Student: One lysine on this target, a DUF7674 family protein from Burkholderiales, meets a glutamate, a glutamine and a leucine of the starting nanobody all at once.

The target sequence is: MMEEVHTIFLNNLTRIQAIHQAKVAAVQYWGDDIPLTVLFAELGRAIVSEFEKFSHEERAYVFDVVEQGMNSSDAVLSTAVATGLLEAISAKISKDPNLDRKLDSQLGTVSKKYLNDWSNWHTSK

The starting nanobody is: QVQLVESGGGLAKPGGSLRLSCVATGTISSDSYMGWYRQAPGKDRELVAEIFDEDLINYADSVKGRFTISRDDAKNAVYLQMSDLKSEDTAVYYCNIQKIRISGDDWRLKNYWGQGTRVTVSS

Modelled complex:
Amino acid sequence: MMEEVHTIFLNNLTRIQAIHQAKVAAVQYWGDDIPLTVLFAELGRAIVSEFEKFSHEERAYVFDVVEQGMNSSDAVLSTAVATGLLEAISAKISKDPNLDRKLDSQLGTVSKKYLNDWSNWHTSK
Amino acid sequence: QVQLVESGGGLAKPGGSLRLSCVATGTISSDSYMGWYRQAPGKDRELVAEIFDEDLINYADSVKGRFTISRDDAKNAVYLQMSDLKSEDTAVYYCNIQKIRISGDDWRLKNYWGQGTRVTVSS
């Protein structure tokens, strides 16, 4: 049976224990039927909260998986990563310049472009 | 529609062993998580163990080294071998299946639960 790209993405992120714990907590809070974008927002917030505890290798792995999701040919997956996970990351780091700088250095090219475009659109008059 | 039936609970003494079984009816794919949660009286339901495949298994810290989860996709079953039981393991144990499914225009993480099987560990 072929795994769906959303399942593969979720499996890869939740190999990191802190992110797996965020999935478990999201199920308890949101109940038995969670939109993927809501779940991914919880995972994004956990990535920020746990970022300083990640090893260098774990940081690289996590953000490589995120970039792979952004590069997916499946528009439903890439949209959920962008609007759920990346926007939650951006919102949470906006109040911490040191963390913002460290996370920005870990973002892949497509992820960084999305957040720059999102930020310009959001703050544009 | 997925229905889950747990069995194997009961009374055990500290240091004893039990094996929980859960059999699913309906269509179950290999792209699902199968697992066990437990709930003691007055407490929140907590993850005990979860398995996607042999390379992706998660245990609660409190049961690592004592409990082993396994799955048998041919039988639509998940098992929890519980060893070195302690009084704090007393709870109702729930079988869980979790998978991503399409709902309308988006993907959702869905959870299915059994009715629970009671485990009591006392001297």
């Amino acid at each position: 049976m072929m795994e769906e790209v959303h399942t593969i993405f979720l499996n890869n992120l939740t190999r990191i224990q802190a992110i797996h714990q965020a999935k478990v907590a999201a199920v308890q809070y949101w109940g038995d039927d969670i939109p993927l974008t809501v779940l991914f927002a919880e995972l994004g917030r956990a990535i920020v909260s746990e970022f300083e505890k990640f090893s260098h290798e774990e940081r690289a792995y996590v953000f490589d998986v995120v970039e792979q999701g952004m590069n997916s040919s499946d528009a439903v997956l890439s949209t959920a990563v962008a609007t759920g996970l990346l926007e939650a990351i951006s919102a949470k780091i906006s109040k911490d310049p040191n963390l913002d700088r460290k996370l920005d250095s870990q973002l892949g090219t497509v992820s960084k472009k999305y957040l720059n475009d999102w930020s310009n659109w959001h703050t544009s008059k | 529609q997925v229905q889950l039936v747990e069995s194997g609970g009961g009374l055990a003494k500290p240091g004893g062993s039990l094996r929980l079984s859960c059999v699913a009816t309906g269509t179950i794919s290999s792209d699902s998580y199968m697992g066990w949660y437990r709930q003691a009286p007055g407490k929140d339901r907590e993850l005990v163990a979860e398995i996607f495949d042999e390379d992706l298994i998660n245990y609660a810290d409190s049961v690592k080294g004592r409990f082993t989860i396994s799955r048998d996709d041919a039988k639509n079953a998940v098992y929890l071998q519980m060893s070195d039981l302690k009084s704090e393991d007393t709870a109702v144990y729930y079988c869980n299946i979790q998978k991503i499914r399409i709902s309308g225009d988006d993907w959702r993480l869905k959870n299915y639960w059994g009715q629970g099987t009671r485990v009591t560990v006392s001297s």

How does the binder sit around that lysine?

Tutor: All the structures and outcomes here are computed predictions, not measurements. Numbering runs sequentially along each chain, with no antibody scheme, making that lysine Lys23. The binder's CDR1 and CDR2 face the target's helices, while CDR3 pairs backbone to backbone along target Asp32 to Leu36.

Student: Tell me whether the binder's p.Phe52Lys variant gains or loses affinity.

Tutor: It loses a great deal of predicted affinity. In CDR2, Phe52 lies against target Glu3, Thr7 and Asn11, whereas lysine reaches only Asn11. Binder Tyr33 also loses its hydrogen bond to that asparagine. A flexible, charged chain seems a poor substitute for a broad ring, even with a glutamate nearby.

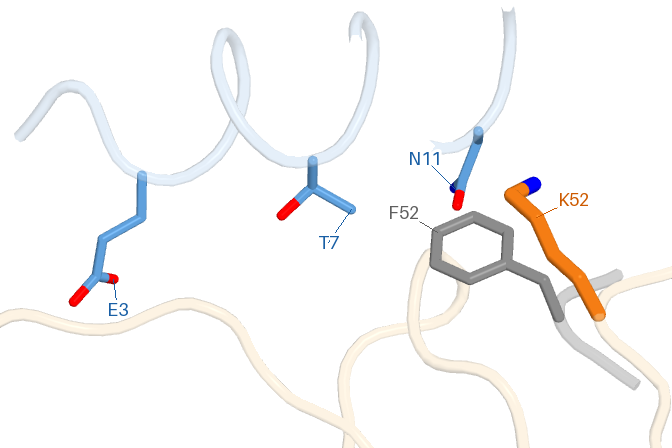
The p.Phe52Lys edit, with the old side chain gray, the new one orange, and target Glu3, Thr7 and Asn11 blue. In every panel, a dashed line is a polar contact in that particular model; the text goes by what most predictions agree on, which may be fewer bonds.

Student: If the binder carried p.Ile100Glu, would its binding get stronger?

Tutor: No, it is predicted to weaken sharply. Ile100 in CDR3 rests on target His6 and Leu36. The candidate cannot be placed reliably, so its contacts are unknown, but burying a charge against that leucine is probably costly.

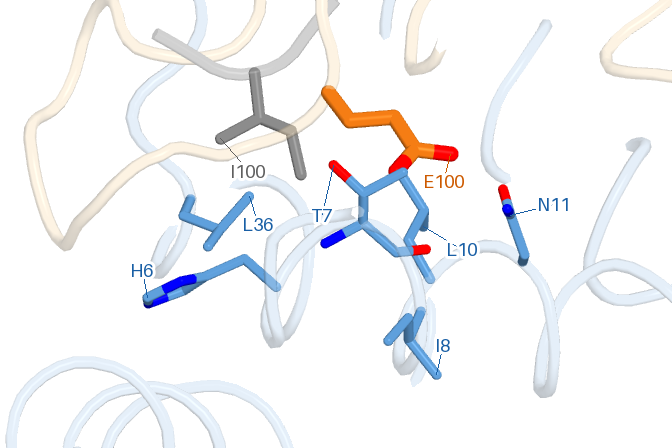
The p.Ile100Glu variant laid onto the earlier pose, near target His6, Leu10 and Leu36.

Student: Predict the consequence of p.Leu56Ala + p.Gln98Tyr for target engagement.

Tutor: Probably much weaker engagement. Leu56 in CDR2 touches target Asn11, and Gln98 in CDR3 hydrogen-bonds to target Lys23. With both replaced, no dependable binding arrangement emerges. Tyrosine may crowd the lysine, but neither edit can be blamed alone.

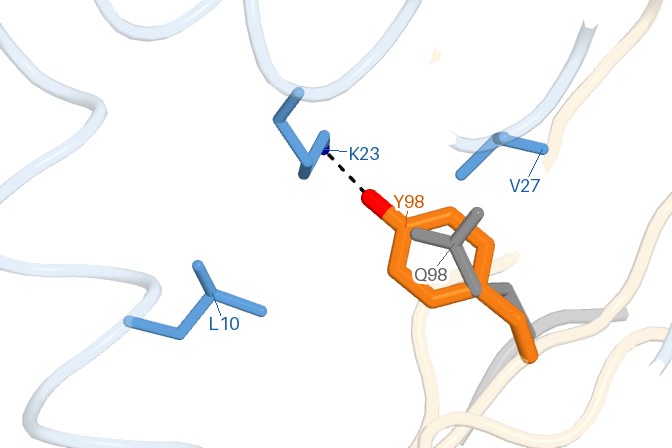
The p.Gln98Tyr edit beside target Leu10, Lys23 and Val27.

Student: What's the binding outcome of p.Asn58Val?

Tutor: A predicted improvement, making this the best design so far. This CDR2 position gives up its hydrogen bond to target His20 but still leans on that residue, and binder Tyr33 and Ile100 gain contact with target Leu10. A compact nonpolar group may suit the histidine better than an amide that must shed water.

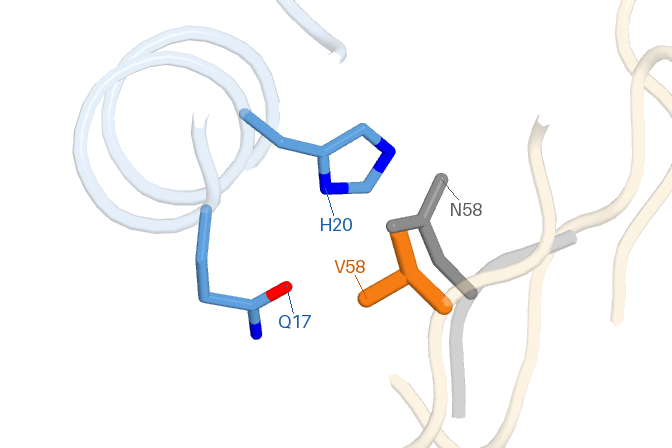
The p.Asn58Val edit beside target Gln17 and His20.

Student: With Val58 kept, does p.Tyr33Arg + p.Leu109His gain or lose affinity?

Tutor: It is predicted to lose heavily. Tyr33 in CDR1 touches target Leu10 and hydrogen-bonds to Asn11. Leu109 in CDR3 sits against target Lys23 and Leu39 and pairs its backbone with Ile34. The candidate's placement is uncertain. Both edits put more polar groups against target leucines, a plausible cost that cannot be divided between them.

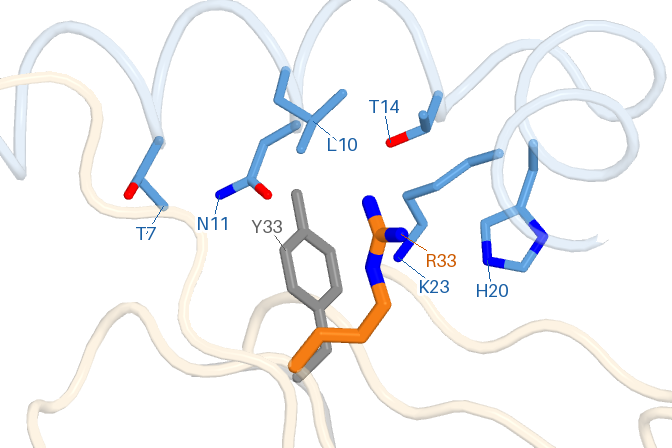
The p.Tyr33Arg edit, with the variant laid onto the earlier pose, near target Leu10, Asn11 and Lys23.

Student: If the binder carried p.Ser103Arg, would binding get stronger?

Tutor: No, it is expected to weaken instead. Neither side chain at this CDR3 position holds a steady contact. Binder Ile102 picks up target Glu3 while binder Ile100 leaves target Leu10, but these shifts don't clearly explain the loss.

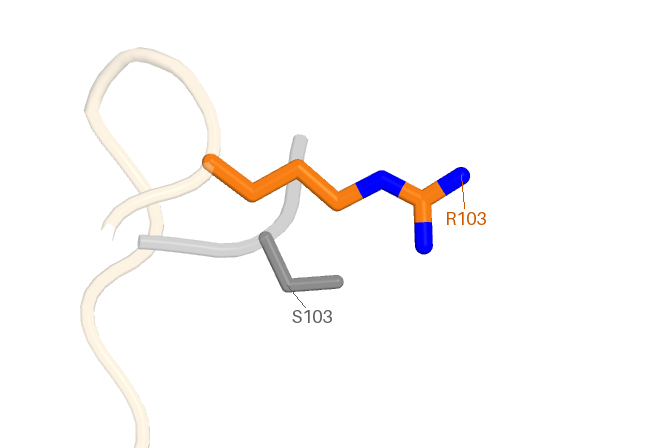
The p.Ser103Arg edit, with no target residue close enough to draw.

Student: Predict the consequence of p.Phe52Leu + p.Ile100Leu.

Tutor: Probably weaker engagement. Binder Leu100 keeps the contacts with target His6 and Leu10, but binder Leu52 no longer reaches target Thr7. The hydrogen bond from binder Tyr33 also moves from target Asn11 to Thr14. Lysine at 52 loses Thr7 too, which hints that the ring matters, though this candidate doesn't separate its edits.

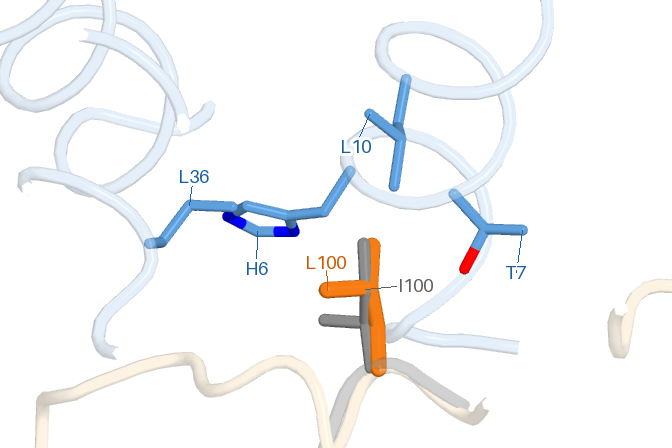
The p.Ile100Leu edit among target His6, Thr7, Leu10 and Leu36.

Student: What's the binding outcome of p.Ser30Lys?

Tutor: No meaningful shift is predicted. Neither serine nor lysine at this CDR1 position makes lasting contact with the target, so the added charge presumably stays in water. The serine remains.

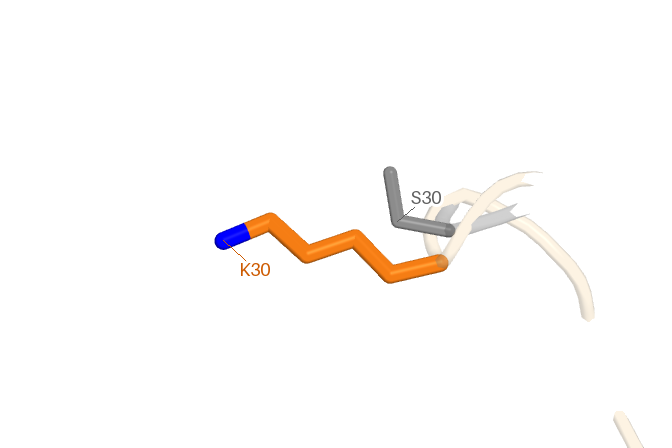
The p.Ser30Lys edit, with no target residue within drawing range.

Student: Tell me whether the p.Tyr33Leu variant gains or loses affinity.

Tutor: Its predicted affinity falls steeply. Tyrosine's contact with target Leu10 and hydrogen bond to Asn11 disappear, and leucine only grazes Asn11 and Lys23. Binder Phe52 and Leu56 also come away from Asn11, suggesting that the tyrosine helps seat its neighbors.

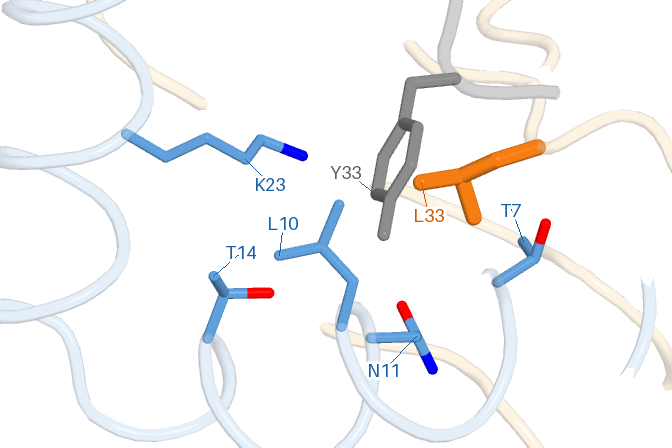
The p.Tyr33Leu edit near target Leu10, Asn11 and Lys23.

Student: If the binder carried p.Trp107Leu + p.Asn111Ser, would binding get stronger?

Tutor: Yes, it is predicted to strengthen, and both CDR3 edits join the best design so far. Leu107 keeps tryptophan's contacts with target Met2, His6 and Leu36, though here it drops Glu3 and Val76. Ser111 gives up target Val27 but stays against Asp32. Both retain their backbone hydrogen bonds, while binder Tyr33 gains target Lys23 and binder Ile102 gains target Glu3. Smaller side chains may let the loop settle better, but the credit belongs to the pair.

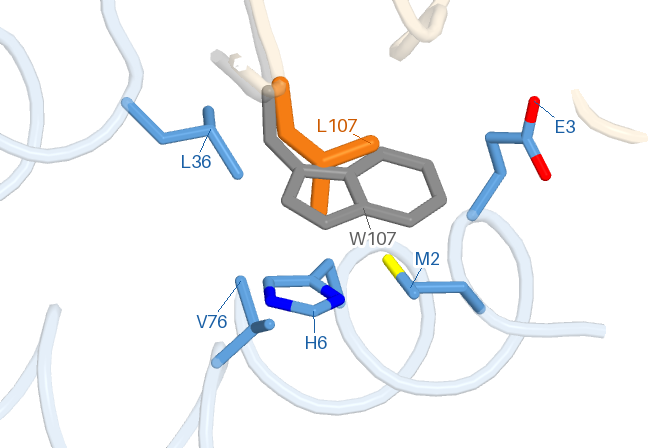
The p.Trp107Leu edit among target Met2, Glu3, His6, Leu36 and Val76.

Student: Predict the consequence of p.Tyr33Phe for target engagement.

Tutor: Probably weaker engagement. The ring still meets target Leu10 and Lys23, but without the hydroxyl it merely touches Asn11, with no hydrogen bond. The loss is milder than with leucine in the earlier design, so ring and hydroxyl both appear to contribute.

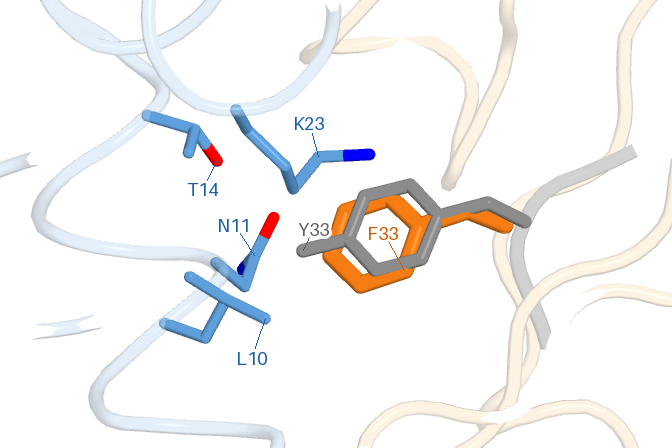
The p.Tyr33Phe edit beside target Leu10, Asn11, Thr14 and Lys23.

Student: What's the binding outcome of p.Arg108Tyr?

Tutor: No meaningful shift in predicted binding, so Arg108 stays in CDR3. Arginine forms a salt bridge with target Asp33 and a hydrogen bond to its backbone. Tyrosine forfeits both but lies along target Asp33, Ile34 and Pro35. The added packing on Ile34 may compensate, and exposed salt bridges are often worth little.

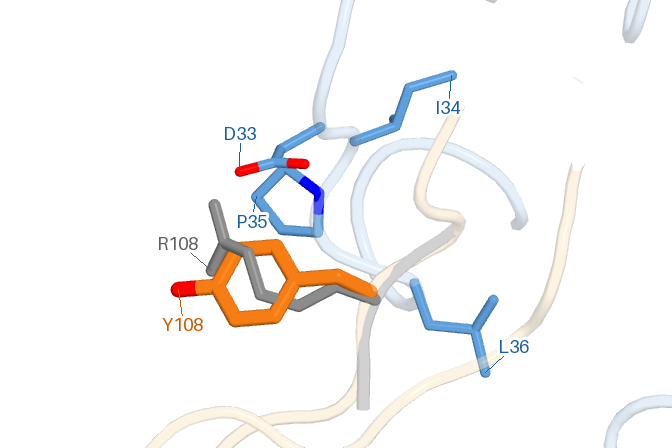
The p.Arg108Tyr edit along target Asp33, Ile34, Pro35 and Leu36.

Student: Does the p.Arg101Gln + p.Ile102Val variant gain or lose affinity?

Tutor: It loses predicted affinity. In CDR3, Arg101 brushes target Glu3 and Ile102 rests against it, while neither replacement keeps a steady contact. The cause could be the missing positive charge near the glutamate, the shorter nonpolar chain, or both.

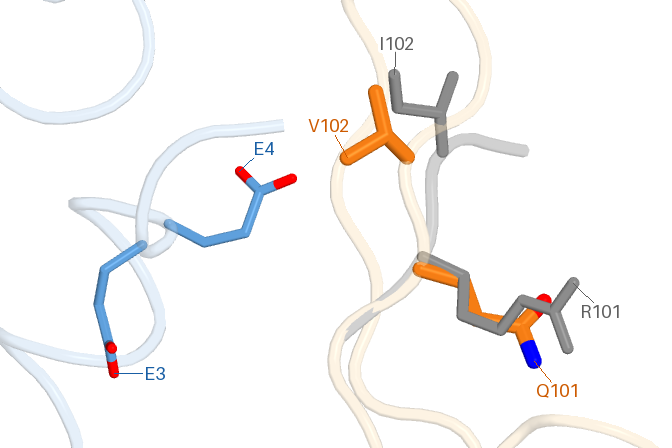
The p.Arg101Gln + p.Ile102Val edits near target Glu3 and Glu4.

Student: If the binder carried p.Leu56Ser, would binding get stronger?

Tutor: Yes, it is expected to, and this becomes the best design so far. Leucine simply lies against target Asn11 and Arg15. Serine hydrogen-bonds to target Asn11, Thr14 and His20, and to the backbone of Thr14. Binder Tyr33 also gains contact with Thr14 and His20. This polar patch seems to prefer a small hydroxyl-bearing side chain to a greasy one.

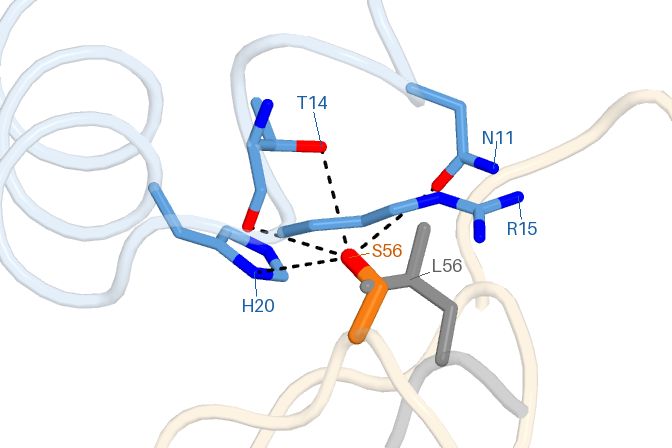
The p.Leu56Ser edit among target Asn11, Thr14, Arg15 and His20.

Student: Predict the consequence of p.Ser111Ala.

Tutor: Probably no change in engagement, so serine stays. Alanine keeps both the packing and the backbone hydrogen bond with target Asp32. Asparagine makes that bond too, which suggests that this position works mainly through its backbone.

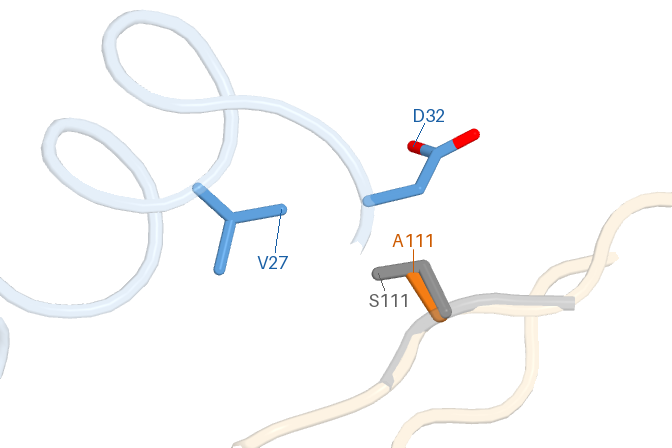
The p.Ser111Ala edit beside target Val27 and Asp32.

Student: Which design comes out best overall?

Tutor: The one carrying p.Leu56Ser + p.Asn58Val + p.Trp107Leu + p.Asn111Ser. Its predicted binding is far better than the starting nanobody's, and its interface is modeled with confidence.

Its sequence is: QVQLVESGGGLAKPGGSLRLSCVATGTISSDSYMGWYRQAPGKDRELVAEIFDEDSIVYADSVKGRFTISRDDAKNAVYLQMSDLKSEDTAVYYCNIQKIRISGDDLRLKSYWGQGTRVTVSS

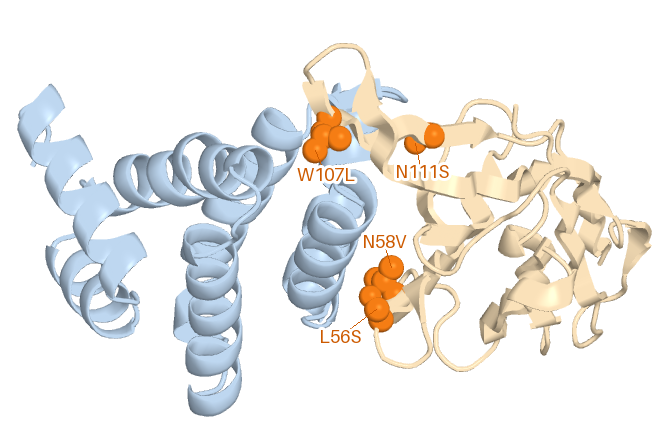
The whole final complex, with the target pale blue, the binder pale orange, and side chains that differ from the start as orange spheres.

Student: So what does this target want from a binder?

Tutor: Against the target helix bearing Thr7, Leu10 and Asn11, the predictions favor aromatic rings: Tyr33, complete with its hydroxyl, and Phe52. Near target His20, they favor a small hydrogen-bonding serine at binder position 56 and a compact valine at 58. Binder Glu50 and Gln98 remain the polar partners of target Lys23, though neither is edited alone.

Along CDR3, the favored design pairs its backbone with target Asp32, Ile34 and Leu36. It sets nonpolar Ile100 and Leu107 against target His6 and Leu36, and its Leu109 against target Leu39. Binder positions 30, 108 and 111 tolerate some change.

The predictions argue against placing a charge at binder position 52 or 100, or stripping the ring or hydroxyl from 33. They also advise care at 101 to 103, where the edits tried weaken modeled binding despite little direct contact with the target.